Interviewer: A lone tryptophan sits in a loop of our target, an acyl carrier protein from Rhodospirillales, beside helices rich in acidic and greasy side chains. Both chains here are numbered sequentially, without an antibody scheme.

The target: MVQKTKAAETPELSQEDIQKIKKIIIERVWVDENEIIPEASLKDDLDFDSLDFIELIMVLEKDFRIHIDNEEMEDIQTVADLYEAVSIRLAQK

The starting nanobody: QVQLVESGGGLVQAGGSLRLSCAASGFTDDSLRIYWYRQAPGKEREWVAAIITSIGVTEYADSVKGRFTISRDNAKNTVYLQMNSLKPEDTAVYYCYVKRGLGYWGQGTQVTVSA

The two are predicted to dock like this:
Amino acid sequence: MVQKTKAAETPELSQEDIQKIKKIIIERVWVDENEIIPEASLKDDLDFDSLDFIELIMVLEKDFRIHIDNEEMEDIQTVADLYEAVSIRLAQK
Amino acid sequence: QVQLVESGGGLVQAGGSLRLSCAASGFTDDSLRIYWYRQAPGKEREWVAAIITSIGVTEYADSVKGRFTISRDNAKNTVYLQMNSLKPEDTAVYYCYVKRGLGYWGQGTQVTVSA
């Protein structure tokens, strides 16, 4: 995997899908949309606890009709990691 | 209109047990993250236990592990905190909290554990 740069250089997720993910996050934790940037840490920057993260993954799996396994969940630390995980599973459908 | 109502608090001797209830109404969500917090006089509010209601995943603060159990009855939209082996340091107002955006707090229920 080459290094991540900007959302515009990783066209796996549509802008519609990115906005859907951001809306899910805003509905569940206390953050503004402008805080949800690719380099933001879910834990350290967006104040996710372990239950926030587990629920977020559950909601994304339901809404996108995908499955994110435990190994993938361990690798998700940033918003960019989250976008990549969703994008990979959407491409496999 | 969303509402959280705690109940079950009271006075109990050290070593005793109490069960707190948190009745959640007005939430249309399929699943809730429900937390118990407590606040002793002169101290900051501290987290105690939490549950994801749809799947029953739980977490506990180290200070209560093995003594407290959080559980749910989804048919009644209610979460319980079973508190066993109570100690005087468990004396506090116990709050139910639903983490959803800004969050929602109940009014709290007093637990007093006498020596």

How should we read the results?

Designer: Every structure and binding effect is a model prediction, and experiments might disagree. Each design is compared with the parent, the best so far.

Interviewer: What does Arg33 to Glu do in the nanobody's CDR1?

Designer: Computed binding goes down sharply, and no reliable pose emerges. Arg33 forms salt bridges with the target's Asp52 and Glu55, hydrogen-bonds to its Arg28 backbone and lies against its Leu51. Glutamate probably brings repulsion to that acidic patch.

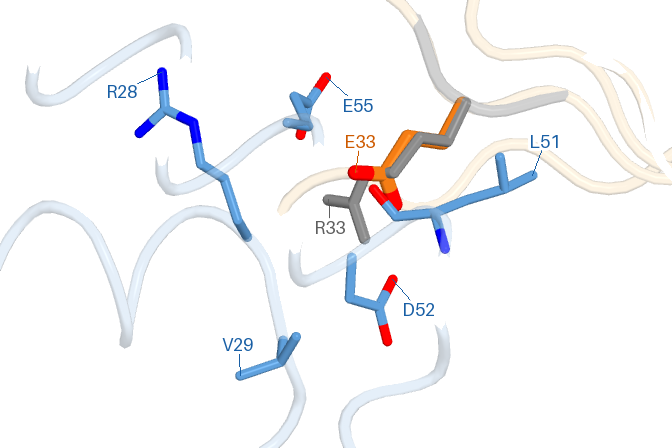
Arg33 to Glu on the parent's pose near target Asp52 and Glu55, with the old side chain gray, the new orange and target residues blue. The close-ups each come from a single predicted structure, whose polar contacts are dashed; only those that persist from model to model count as bonds in the text.

Interviewer: And Glu59 to Asn, in CDR2?

Designer: Predicted binding is much weaker, with the placement uncertain. Glu59 hydrogen-bonds to the target's Ser50 and rests on its Leu51. The shorter, neutral asparagine may be unable to do both.

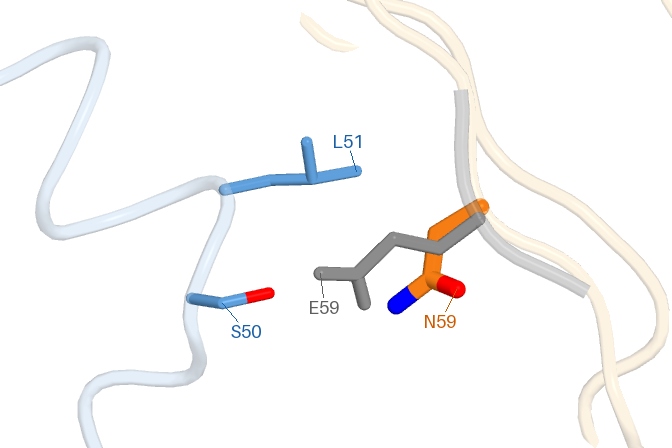
Glu59 to Asn beside target Ser50 and Leu51.

Interviewer: What about Asp30 to Ser in CDR1, with Gly101 to Tyr in CDR3?

Designer: The pair is predicted to be very damaging and has no dependable pose. Serine cannot keep Asp30's salt bridge to the target's Lys62. Gly101 bonds backbone to backbone with the target's Glu27, where a ring might crowd the approach. Either mutation could be responsible.

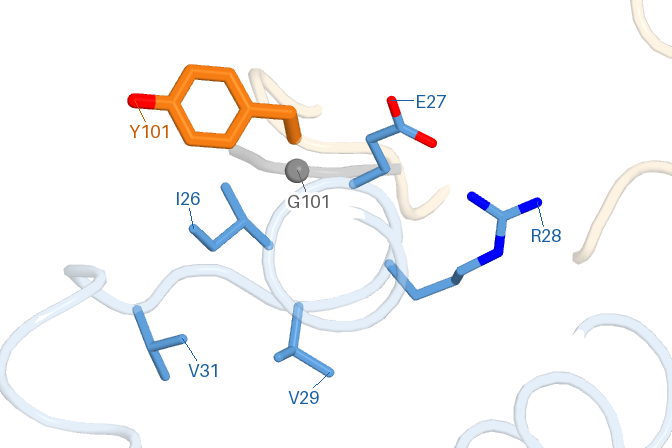
Gly101 to Tyr near target Glu27 and Arg28.

Interviewer: Suppose Arg33 goes to Gln, and Ala50 to Leu in CDR2?

Designer: Computed binding drops steeply, leaving the pose unresolved. Glutamine lacks the charge for Arg33's salt bridges. Ala50 only grazes the target's Leu51, and whether leucine fits there cannot be judged separately.

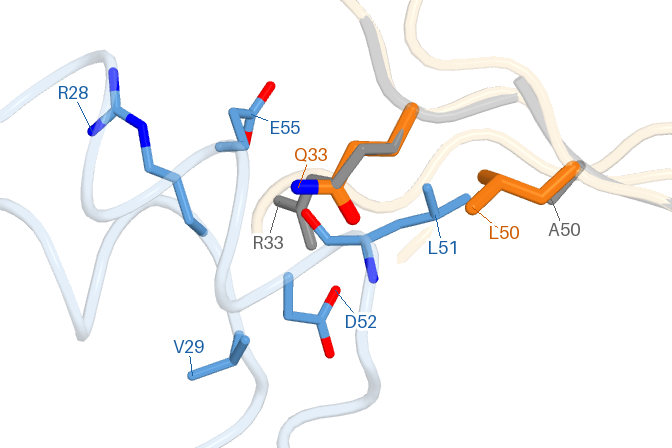
Arg33 to Gln and Ala50 to Leu on the parent's pose, near target Leu51, Asp52 and Glu55.

Interviewer: How does Lys99 to Arg fare with Gly101 to Tyr, both in CDR3?

Designer: Predicted binding is far weaker, without a settled pose. Lys99 pairs with the target's Asp49 and Asp52, which arginine could in principle also do. Suspicion falls on the recurring tyrosine, though it is not isolated.

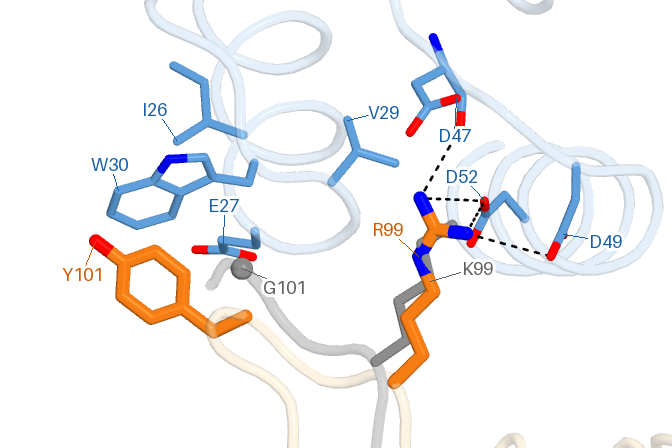
Lys99 to Arg and Gly101 to Tyr near target Glu27, Asp49 and Asp52.

Interviewer: And Leu102 to Arg, further along CDR3?

Designer: Computed binding goes up, and this becomes the parent. Arginine lies against the target's Trp30, as leucine does, so the contacts don't explain the gain. Its charge may suit the aromatic ring or the generally acidic target.

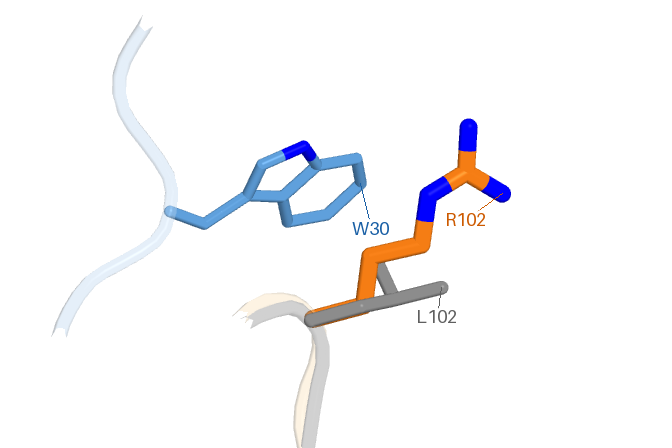
Leu102 to Arg beside target Trp30.

Interviewer: What happens with Asp30 to Glu and Lys99 to Tyr?

Designer: They are predicted to be advantageous, and both carry forward. In this comparison, neither acid at nanobody position 30 holds a steady contact. Tyr99 trades lysine's salt bridges for packing across the target's Glu27, Arg28, Val29 and Trp30, plausibly a good surface for a broad ring.

Around it, the nanobody's Arg100 settles against the target's Arg28 despite their like charges, and its Ile52 reaches Met58. Arg102 leaves the target's Trp30, and Arg33 stops packing on Arg28. Tyrosine looks like the driver, but the mutations come together.

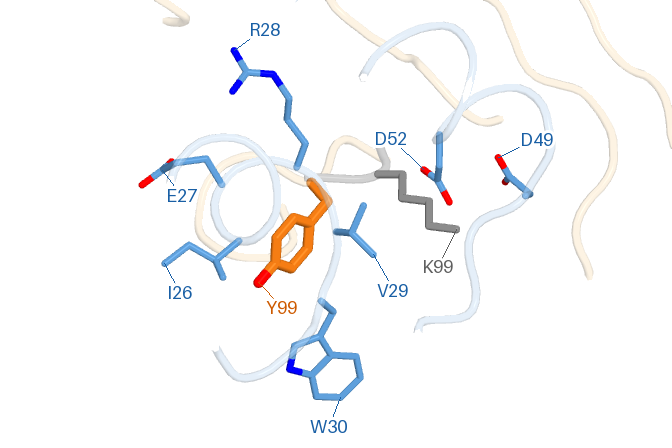
Lys99 to Tyr among target Arg28, Val29, Trp30, Asp49 and Asp52.

Interviewer: Then what of Arg100 to Asn, in CDR3?

Designer: Predicted binding falls a long way, and the pose becomes unreliable. Besides leaning on the target's Arg28, Arg100 forms a salt bridge with its Glu55. That packing and pairing apparently outweigh the nearby like charge.

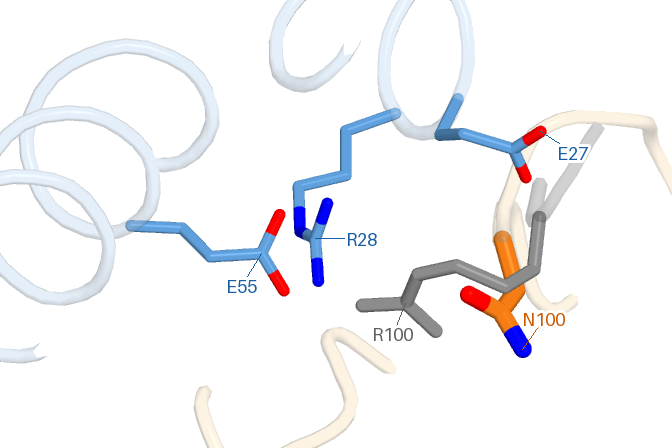
Arg100 to Asn on the parent's pose, near target Arg28 and Glu55.

Interviewer: How about Glu59 to Leu with Tyr99 to Val?

Designer: Computed binding goes down heavily, with no clear docking position. Leucine cannot hydrogen-bond to the target's Ser50, and valine is probably too small to span the stretch from its Glu27 to Trp30. Both losses may matter.

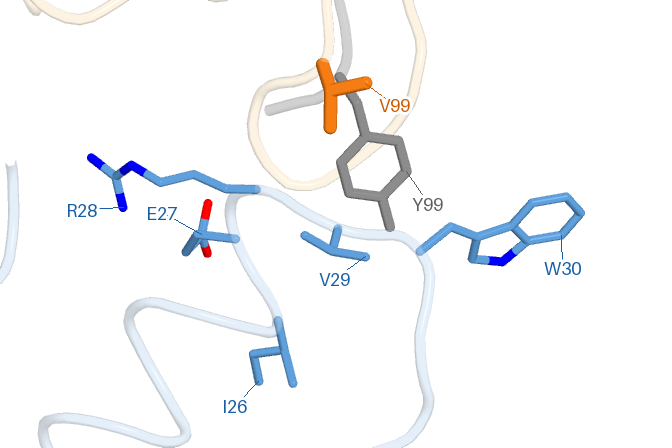
Tyr99 to Val on the parent's pose, near target Glu27 through Trp30.

Interviewer: And Tyr99 to Val with Ile52 to Val, in CDR2?

Designer: This is also predicted to be severely damaging, with the pose in doubt. The nanobody's Ile52 nestles among the target's Leu51, Ile54, Glu55 and Met58. Trimming it along with the tyrosine likely thins the packing in both areas.

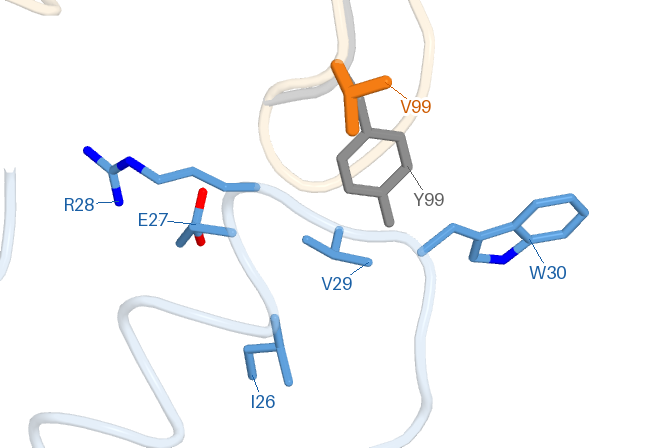
Tyr99 to Val on the parent's pose, beside target Val29 and Trp30.

Interviewer: What does Tyr35 to Phe do in CDR1?

Designer: Predicted binding is much weaker, and no trustworthy pose appears. Tyr35 hydrogen-bonds to the target's Asp49. Phenylalanine keeps the bulk without the hydroxyl, perhaps leaving a wholly nonpolar ring against that charged group.

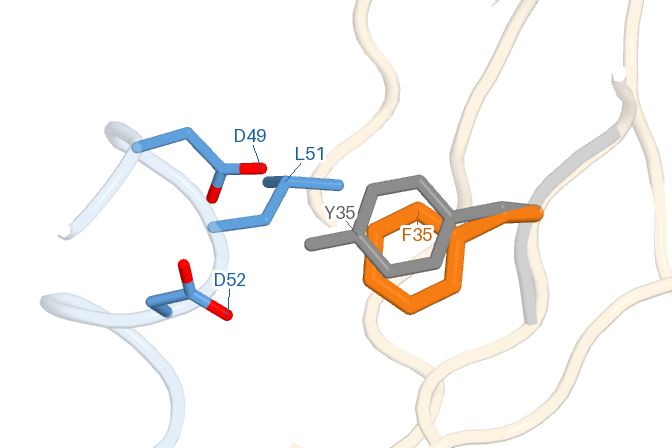
Tyr35 to Phe on the parent's pose, near target Asp49 and Asp52.

Interviewer: And Leu32 to Lys, in the same loop?

Designer: Computed binding goes down markedly. Leu32 only brushes the target's Glu55, while Lys32 gains a hydrogen bond to it involving backbone. However, Gly101 loses a hydrogen bond to the target's Glu27. Leucine may help support the loops, though the contacts hardly explain so large a drop.

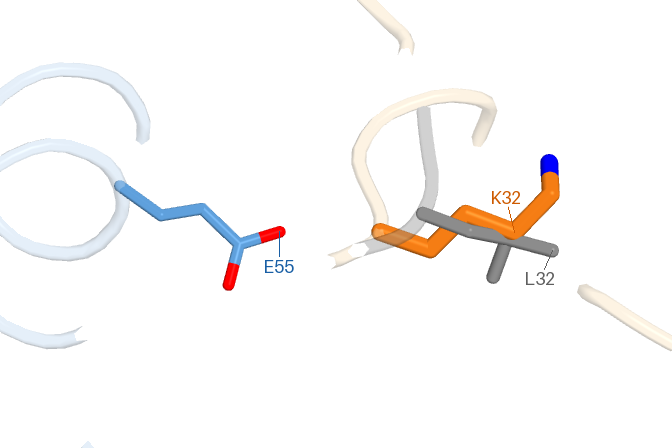
Leu32 to Lys beside target Glu55.

Interviewer: What comes of Ala50 to Ile with Gly101 to Tyr?

Designer: Predicted binding weakens greatly, and the placement is uncertain. Isoleucine adds bulk near the target's Leu51, and tyrosine again replaces the glycine bonded to its Glu27. That close approach may need glycine, but the tyrosine always has a companion mutation.

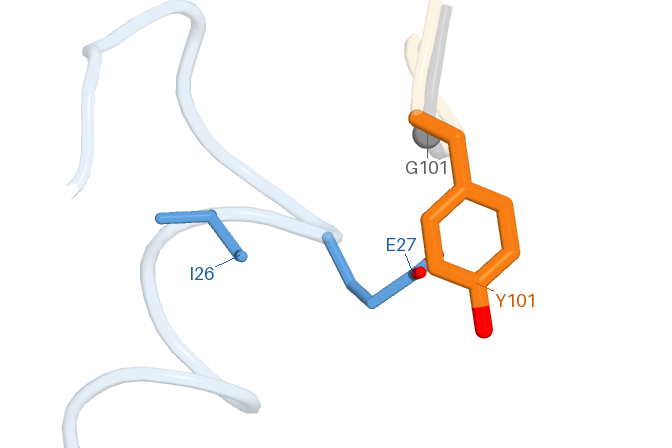
Gly101 to Tyr on the parent's pose, near target Ile26 and Glu27.

Interviewer: What about Arg33 to Gly?

Designer: It is predicted to be highly damaging. Glycine makes only a glancing contact with the target's Glu55, and the salt bridges and Leu51 packing disappear. Since no negative charge is introduced, losing arginine seems costly in itself.

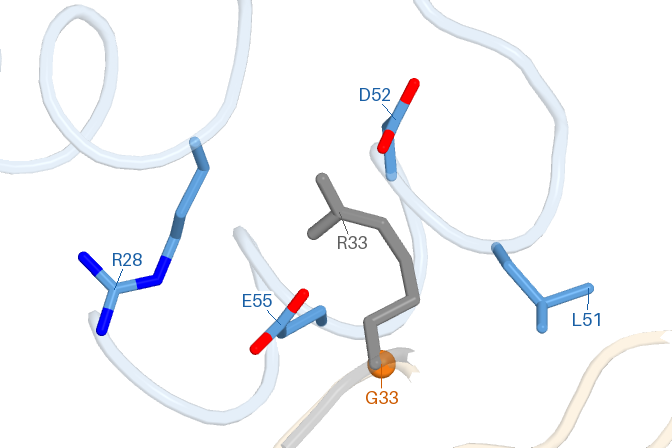
Arg33 to Gly near target Leu51, Asp52 and Glu55.

Interviewer: And Ile51 to Val with Ile52 to Tyr, in CDR2?

Designer: Computed binding plunges, and the pose is unresolved. The nanobody's Ile51 scarcely meets the target's Leu51, whereas its Ile52 packs closely on that helix. A tyrosine may be too large there, though valine could also contribute.

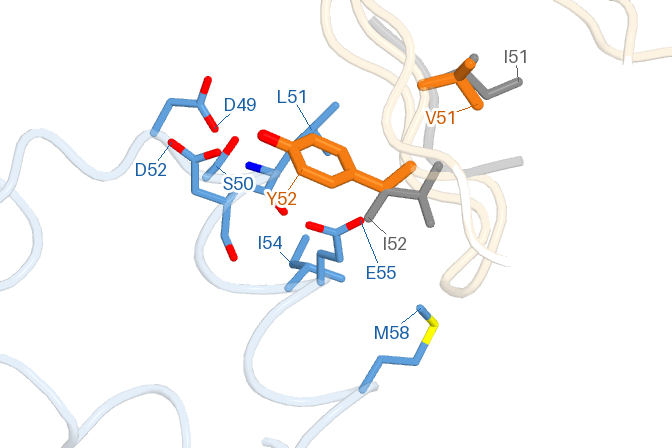
Ile51 to Val and Ile52 to Tyr on the parent's pose, near target Leu51, Ile54 and Met58.

Interviewer: Suppose Arg33 and Arg100 both go to Gln?

Designer: Predicted binding is far weaker, with no convincing pose. Glutamines can hydrogen-bond but cannot replace the salt bridges to the target's Asp52 and Glu55. This agrees with the single mutations at each position.

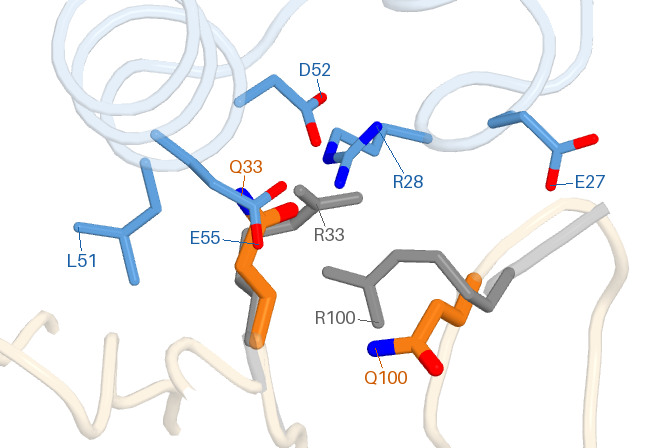
Arg33 to Gln and Arg100 to Gln on the parent's pose, near target Arg28, Asp52 and Glu55.

Interviewer: How do Glu59 to Gln and Arg100 to Ala fare?

Designer: Computed binding goes down substantially, again without a reliable pose. Alanine can neither pair with the target's Glu55 nor cover its Arg28, which could suffice. Whether glutamine preserves the bond to its Ser50 stays open.

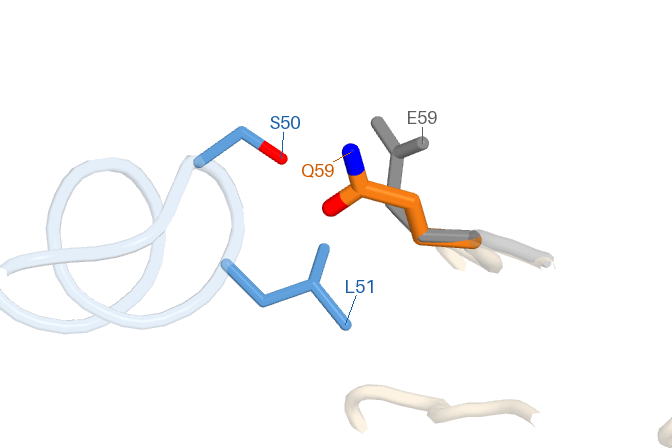
Glu59 to Gln on the parent's pose, beside target Ser50 and Leu51.

Interviewer: And Ser31 to Pro with Tyr35 to Asn, both in CDR1?

Designer: Predicted binding is much stronger, and both mutations are kept. Ser31 merely skims the target's Met58, but Pro31 packs on its Glu55, Met58 and Val59, with a backbone hydrogen bond to Arg28. Proline may also stiffen the loop.

Asn35 has no steady contact, so Tyr35's hydrogen bond is dispensable here. Arg33 gains a salt bridge to the target's Asp49, while giving up its Arg28 bond and its packing on Asp52 and Glu55. The smaller asparagine may make room for that shift. The nanobody's Glu30 gains a backbone hydrogen bond with Lys62, and Arg100 now packs on Glu27. Neither mutation can take sole credit.

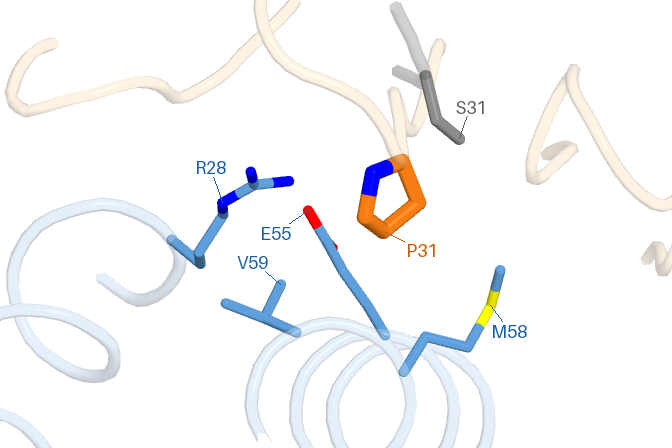
Ser31 to Pro near target Arg28, Glu55, Met58 and Val59.

Interviewer: Which design is best overall?

Designer: That last one, carrying Glu30, Pro31, Asn35, Tyr99 and Arg102. Its modelled interface is confident, and its predicted binding is far stronger than the starting nanobody's.

Its sequence: QVQLVESGGGLVQAGGSLRLSCAASGFTDEPLRINWYRQAPGKEREWVAAIITSIGVTEYADSVKGRFTISRDNAKNTVYLQMNSLKPEDTAVYYCYVYRGRGYWGQGTQVTVSA

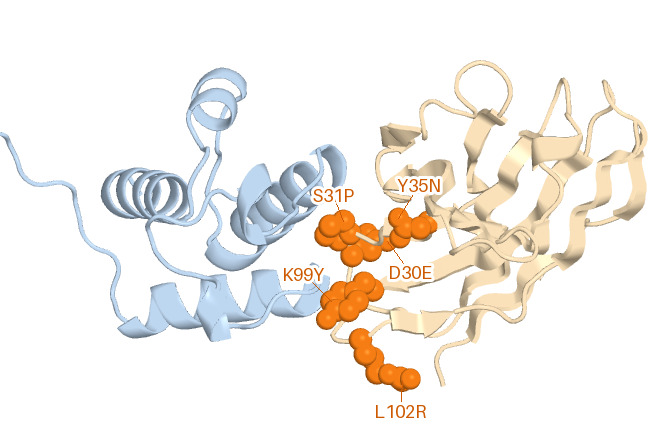
The final complex, with the target pale blue, the nanobody pale orange and side chains that differ from the start as orange spheres.

Interviewer: So what does this target want from a binder?

Designer: The predictions favor arginine at nanobody position 33, facing the target's Asp49 and Asp52, and at 100, against its Glu27 and Arg28. Along the target's Trp30 loop, they favor a broad tyrosine at 99 and glycine at 101 for backbone bonding.

On the target's helical surface from Leu51 to Val59, they favor compact nonpolar side chains: the nanobody's Pro31, Ile52, Ile55 and Val57. Its Glu59 supplies the hydrogen bond to the target's Ser50, and Pro31 is favored together with Asn35.

They argue against replacing either of those arginines, shortening Glu59 to asparagine, or putting lysine at 32 or phenylalanine at 35. From paired mutations only, they also caution against bulk at 50 or 101, resizing Ile52 and shrinking Tyr99.